# Residue replacements in a nanobody against FdhD

The target is the bacterial sulfur carrier protein FdhD: MTPKDSFLCDVLEYSAGAFAETSISAIAEIPLAIYLNGRKVIRLLCTGKDPEALAVGFLKSEGFLKDRNDLIEIEVEEKSRSLCVHISAHCPPFSEDAAGGSVILGSSGGAGFDKNPDPVSEINPHSDLKVSAEEILFLMRELDGRSELFRVTGGCHNAALCEPGRILIFCEDLGRHNAIDMICGKCFLEDIDTRDKLIVTTGRIGSEILVKALRIGVSVLASRSAATRLSIHLARKTGMTLIGYVRKNRLTVYNHAGRIKGIS

The starting binder is a nanobody of 119 residues: QVKLQESGGGLVQPGESLTLSCAVSVRISSLKQVGWYRQAPGKQREMVASISITDRLTYLDSVKGRFTVSRDNTKNTVKLQMNSLKPEDTAIYYCNAVRWSGGKDVDYWGQGTQVTVSS

All structures and binding effects described here are computed, not measured. Residues are numbered sequentially along each chain, without an antibody numbering scheme.

The site combines charged and nonpolar residues, and all three of the nanobody's binding loops reach it. CDR1 lies against the target's E52, in a helix, and V76 and E78, in a strand. CDR2 gathers around a helix bearing the target's K186, L189 and E190, with strand residue I169 alongside. CDR3 meets the target's R68 and L71.

Each trial makes one replacement in the reference, the best design so far. The starting nanobody is the first reference.

## Trial 1: R27N

The binder's R27, in CDR1, forms salt bridges with target E52 and E78 and rests against E52 and V76. With asparagine in its place, the nanobody is predicted to bind much more weakly. No reliable bound structure emerges, but a short, neutral amide probably cannot replace a long, positive side chain between two carboxylates. R27 stays.

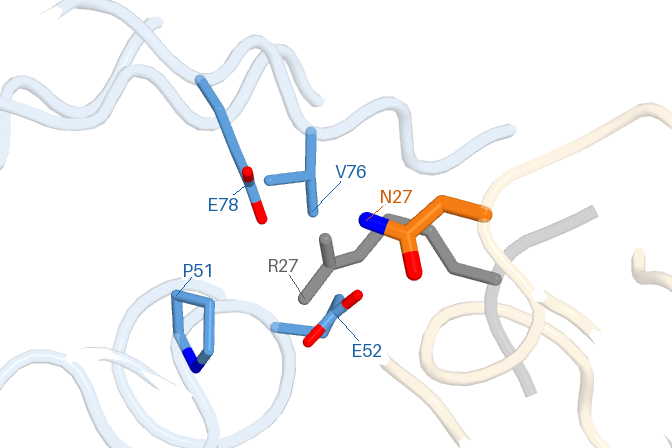
R27N is shown with the old side chain in gray, the new one in orange, and target P51, E52, V76 and E78 in blue. Dashes in these pictures mark polar contacts in a single prediction; some don't hold up in repeat predictions, and the text doesn't count them.

## Trial 2: G102A

G102A adds a methyl group to a CDR3 glycine that only grazes target I72. Predicted affinity is essentially unchanged. The alanine brushes target L71 and I72, while the binder's W100 trades its contact with target R68 for one with I74. The methyl seems to add little, and the reference keeps glycine.

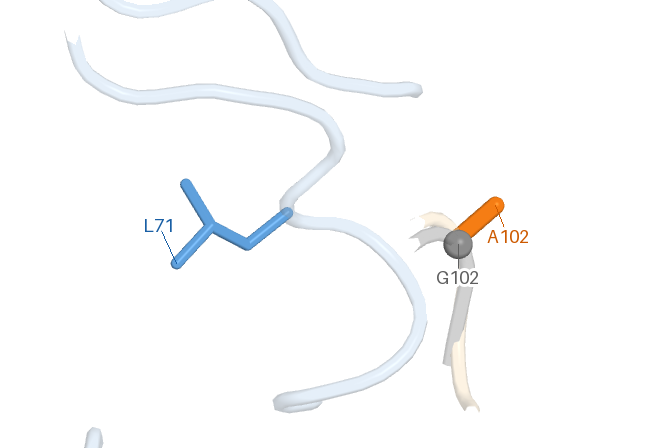
G102A is shown beside target L71.

## Trial 3: D105P

Proline replaces D105, the CDR3 residue that forms a salt bridge with target R68. Predicted affinity is lower, and the binding geometry is uncertain. Proline both removes the negative charge and restricts the backbone, so either effect could be responsible. D105 is retained.

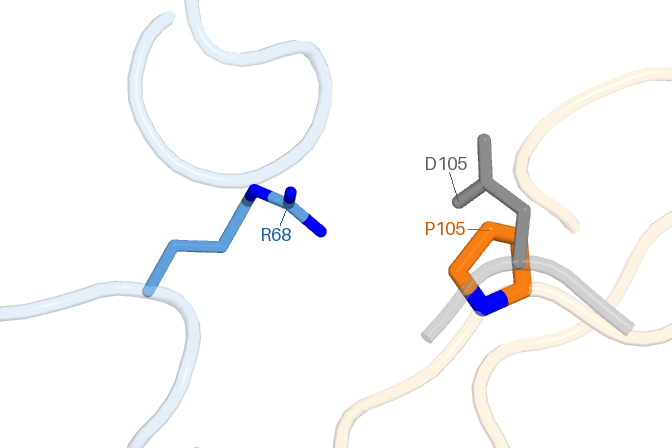
D105P is shown with target R68.

## Trial 4: R27K

R27K puts lysine where the binder's arginine touches target V76 and pairs with E52 and E78. This variant is predicted to bind more weakly, and its contacts cannot be assigned with confidence. Positive charge alone appears insufficient: arginine's broad guanidinium group can donate hydrogen bonds across a wider span than lysine's single amino group. The reference is unchanged.

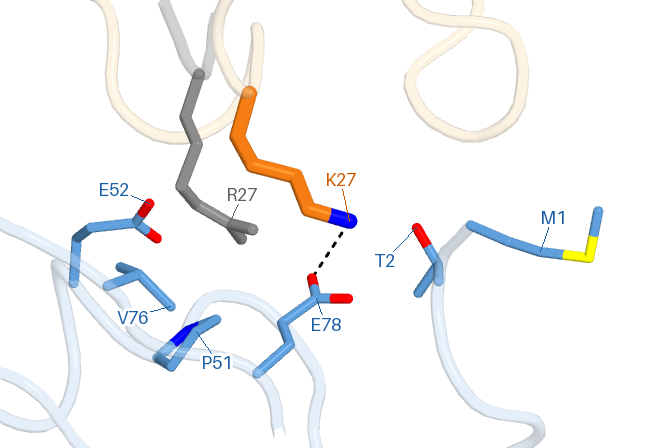
R27K is shown among target residues including E52, V76 and E78.

## Trial 5: S30H

S30, a small CDR1 residue lying against target E52, becomes histidine. Predicted affinity is far lower. The model offers no dependable placement for this variant, though one plausible explanation is that a rigid ring fits poorly in the space serine occupies. Serine stays.

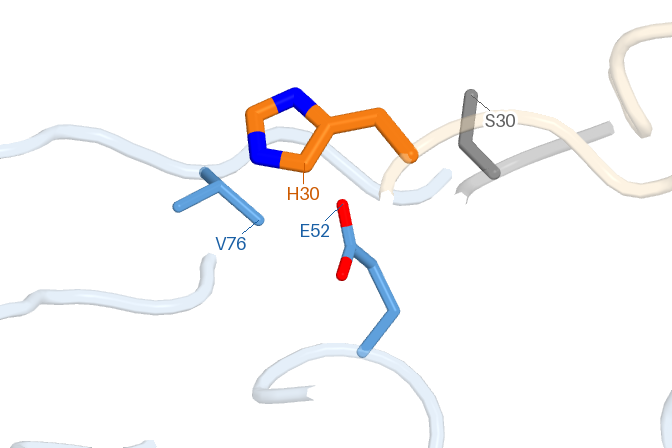
S30H is shown near target E52 and V76.

## Trial 6: T54V

In CDR2, T54 touches target I169, K186 and E190, and makes both side-chain and backbone hydrogen bonds to E190. Valine has nearly the same shape, with a methyl in place of the hydroxyl. The variant is predicted to bind more weakly and is set aside. Its bound arrangement is unresolved, but loss of the hydroxyl's bond to E190 is a likely cause.

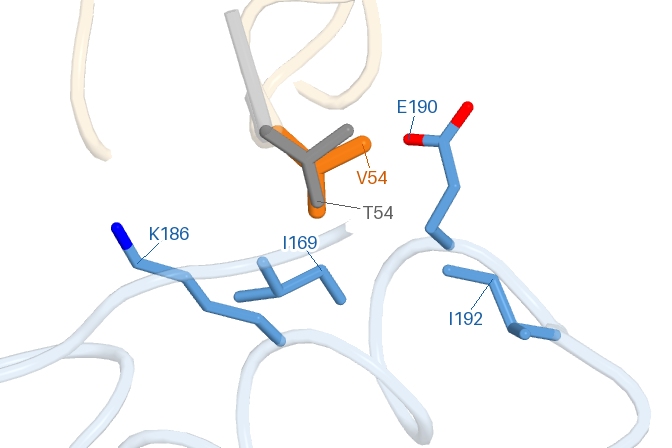
T54V is shown with target I169, K186, E190 and I192.

## Trial 7: T54S

T54S removes the methyl from the same threonine, which lies against target I169, K186 and E190, and leaves the hydroxyl that bonds to E190. Predicted affinity is higher, and this design becomes the reference.

Serine preserves the hydrogen bonds and the contacts with I169 and K186. It no longer presses against E190, and the binder's I53 loses contact with target L189. Lost contacts do not by themselves explain a gain, but the hydroxyl may settle into a better geometry without the adjacent methyl.

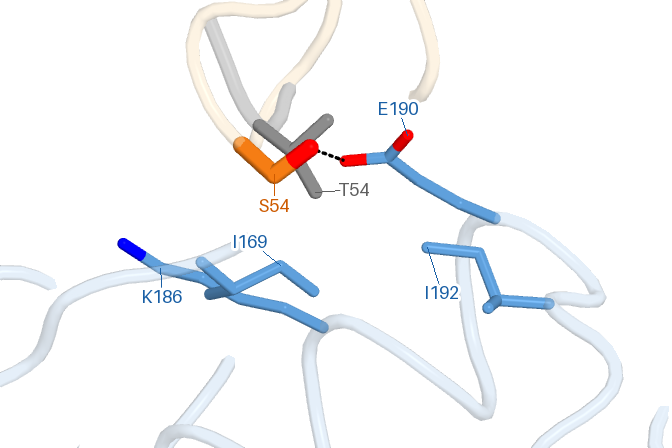
T54S is shown beside target I169, K186, E190 and I192.

## Trial 8: R56W

The CDR2 residue R56, which forms a salt bridge with target E190, is replaced by tryptophan. The nanobody is predicted to bind more weakly. The new ring rests on target I192, but the salt bridge is gone, and the binder's R27 loses its packing against target E52. The nonpolar contact apparently does not make up for the charge pair, so R56 remains.

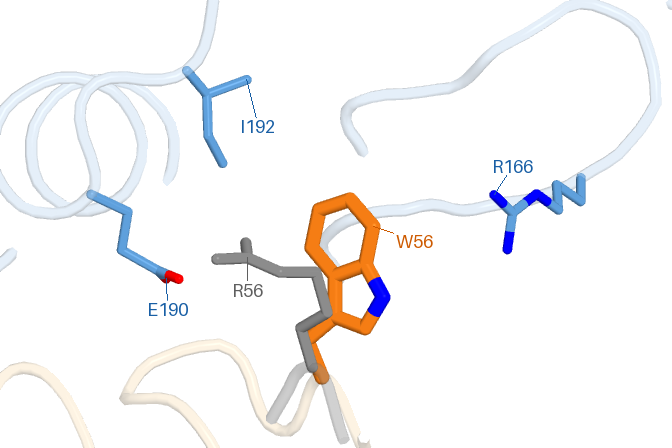
R56W is shown with target R166, E190 and I192.

## Trial 9: S30N

S30N places an amide where the binder's serine touches target E52. Predicted affinity is lower than that of the reference. Asparagine keeps this contact and adds a backbone hydrogen bond to E52 and a hydrogen bond to the backbone of target I74, so the contacts do not explain the result. Accommodating the amide and stripping away its water may cost more than the bonds return. S30 is kept.

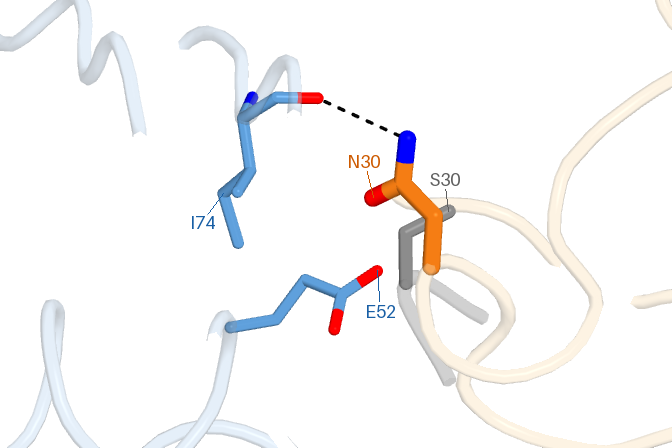
S30N is shown near target E52 and I74.

## Trial 10: R27H

Histidine takes the place of the binder's R27, the partner of target E52, V76 and E78. Predicted affinity is much lower, and no trustworthy complex is obtained. Histidine is shorter than arginine and mostly uncharged at neutral pH, which probably leaves it unable to bridge the glutamates. The replacement is dropped.

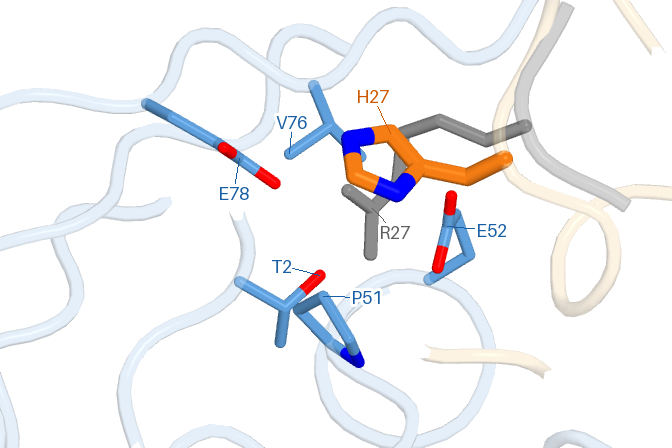
R27H is shown among target residues including P51, E52, V76 and E78.

## Trial 11: R27W

R27W puts a large aromatic side chain where the binder's arginine lies on target V76 and pairs with E52 and E78. This design is predicted to bind far more weakly, and its position on the target is uncertain. Tryptophan could in principle cover V76, but it offers the glutamates no charge, which likely matters more here than bulk. Arginine remains.

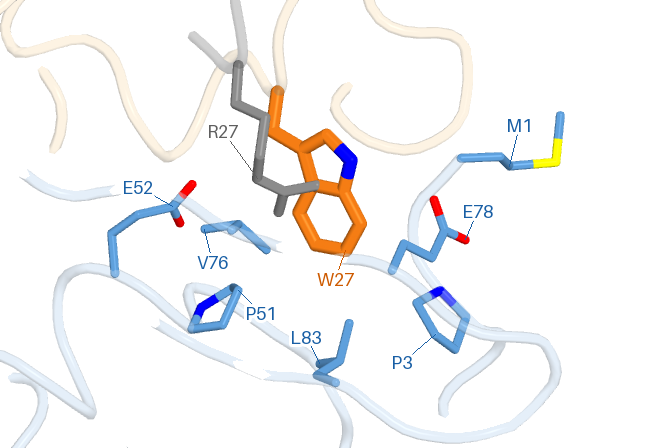
R27W is shown with target residues including E52, V76, E78 and L83.

## Trial 12: W100L

In the current reference, W100 of CDR3 lies against target R68 and L189. With leucine there, the nanobody is predicted to bind more tightly, and W100L joins T54S in the reference.

Leucine contacts target R68, L71 and F188. Further along the loop, the binder's G102 and G103 gain backbone-to-backbone hydrogen bonds with target I72 and L71, respectively, while its S52 gains packing against target E190. The smaller side chain plausibly lets CDR3 approach closely enough to pair its backbone with the target's. Part of a replacement's benefit can thus arise at neighboring residues.

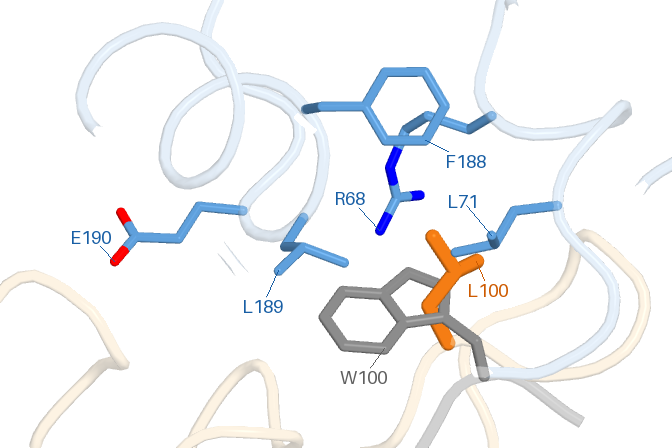
W100L is shown with target R68, L71, F188, L189 and E190.

## Trial 13: I53L

I53 in CDR2, which now touches only target E190, is changed to its isomer leucine. Predicted affinity is higher, and the replacement is carried forward. L53 reaches target K186 and L189 as well as E190, although the binder's S52 gives up its packing against E190. Moving the branch point one carbon away from the backbone seems to fit the side chain better to this helix, where even charged residues offer nonpolar stems.

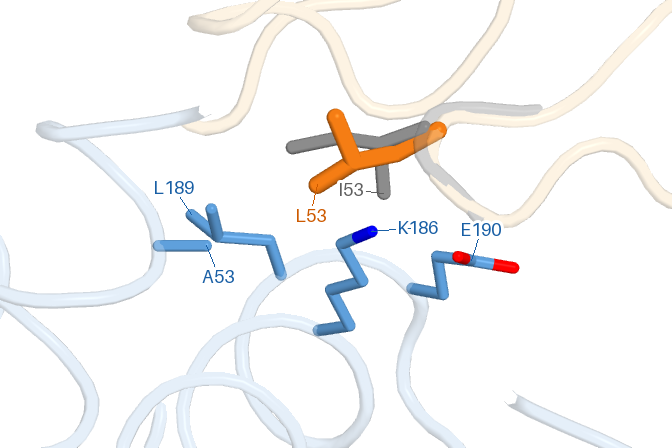
I53L is shown beside target residues including K186, L189 and E190.

## Trial 14: L53Y

L53Y substitutes tyrosine for the leucine that spans target K186, L189 and E190. The variant is predicted to bind much more weakly. Tyrosine retains L189 and E190 but loses K186. Packing also disappears between binder R27 and target E52, binder K32 and target E190, and binder L100 and target F188. Losses this widespread suggest that the ring shifts the whole nanobody. The reference keeps L53.

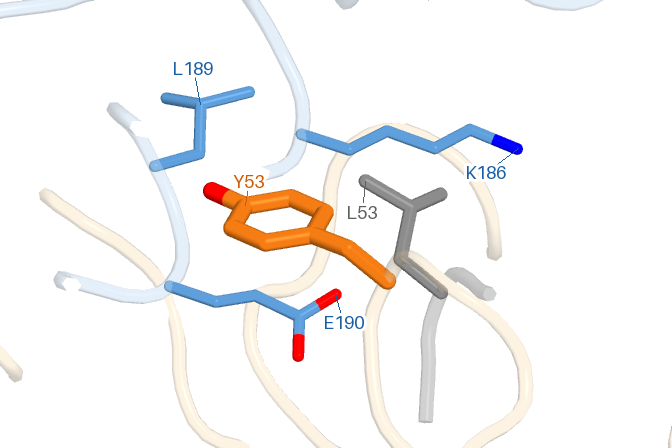
L53Y is shown with target K186, L189 and E190.

## Trial 15: S52A

S52A removes a CDR2 hydroxyl that hydrogen-bonds to target E190. Predicted affinity is about the same. Alanine rests against E190 without the bond, and the binder's L53 loses its contact with that glutamate. This hydrogen bond appears dispensable, perhaps because the binder's S54 and R56 still engage E190. With no clear gain, S52 stays.

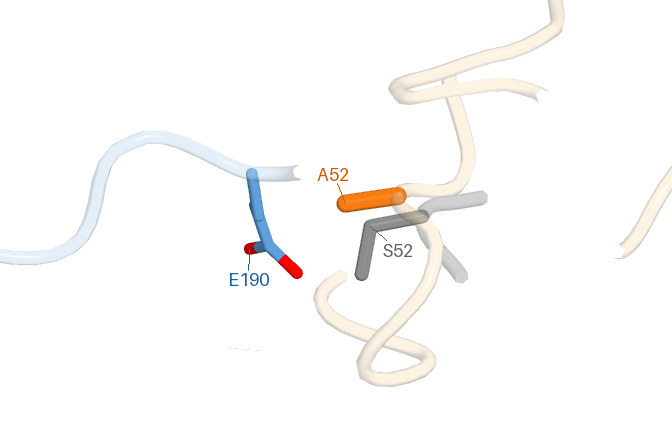
S52A is shown next to target E190.

## Trial 16: S54A

The binder's S54 touches target I169 and makes side-chain and backbone hydrogen bonds to E190. When it becomes alanine, predicted affinity is far lower, so serine is retained.

Alanine keeps the I169 contact and the backbone bond but loses the side-chain bond. The binder's L53 gains a backbone hydrogen bond to E190 and its R56 reaches target I192, while its L100 loses target F188. Together with T54V and T54S, this points to the hydroxyl as the important feature at position 54. The contrast with S52A suggests that hydrogen bonds to the same glutamate can differ greatly in value.

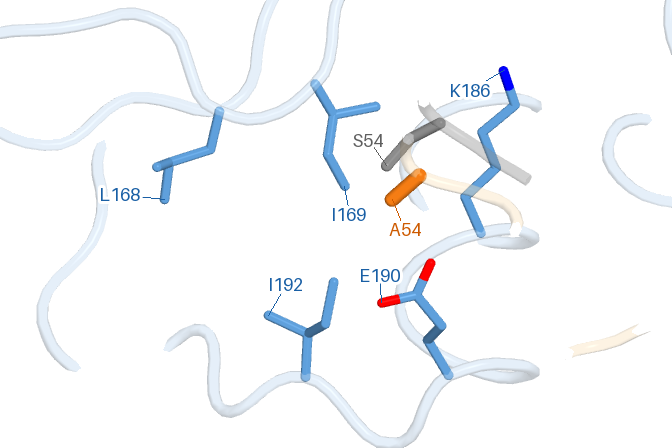
S54A is shown with target L168, I169, K186, E190 and I192.

## Trial 17: S30R

Arginine replaces the binder's S30, which lies against target E52. The design is predicted to bind more weakly and is not adopted. R30 touches target E52 and I74 and forms a salt bridge with E73, so its contacts give no evident reason for the decline. Since histidine and asparagine also lower predicted affinity, this position may need a small residue to keep CDR1 seated.

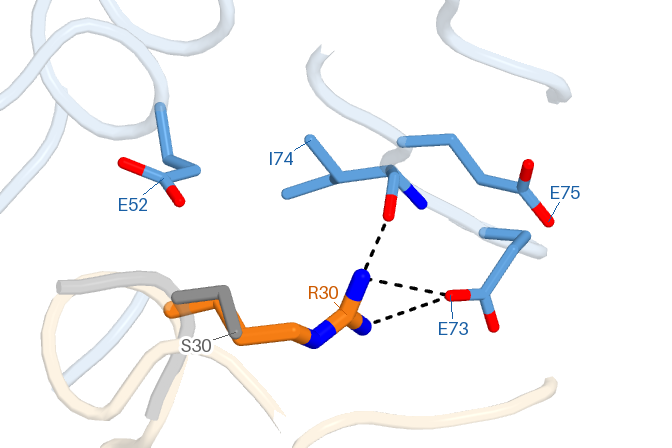
S30R is shown near target E52, E73, I74 and E75.

## I53L, T54S and W100L together

The best design overall carries I53L, T54S and W100L: QVKLQESGGGLVQPGESLTLSCAVSVRISSLKQVGWYRQAPGKQREMVASISLSDRLTYLDSVKGRFTVSRDNTKNTVKLQMNSLKPEDTAIYYCNAVRLSGGKDVDYWGQGTQVTVSS

It is predicted to bind much more tightly than the starting nanobody, and its interface is modelled with confidence.

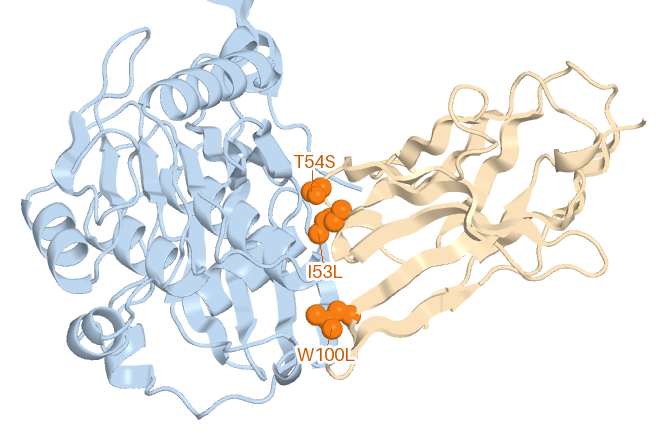
The whole final complex is shown with the target in pale blue, the binder in pale orange, and the side chains that differ from the start as orange spheres.

## What FdhD wants from a binder

In CDR1, the predictions favor arginine at position 27, where it spans target E52 and E78 and lies on V76. Lysine falls short, and asparagine, histidine and tryptophan fall much further. At position 30 they favor serine over every larger residue tried, even those that add hydrogen bonds or a salt bridge.

In CDR2, the favored residues surround target E190: leucine at 53 to lie along the helix, serine at 54 to supply a compact hydroxyl, and arginine at 56 to pair with the charge. The hydroxyl at 52 appears optional.

In CDR3, the predictions favor leucine over tryptophan at 100, against target R68, L71 and F188, with the binder's G102 and G103 bonding to the target backbone. They also favor keeping aspartate at 105, opposite target R68, over introducing proline.

Across the site, the predictions argue against breaking the existing salt bridges, removing the hydroxyl at binder position 54, or placing bulky rings at binder positions 27, 30, 53, 56 and 100.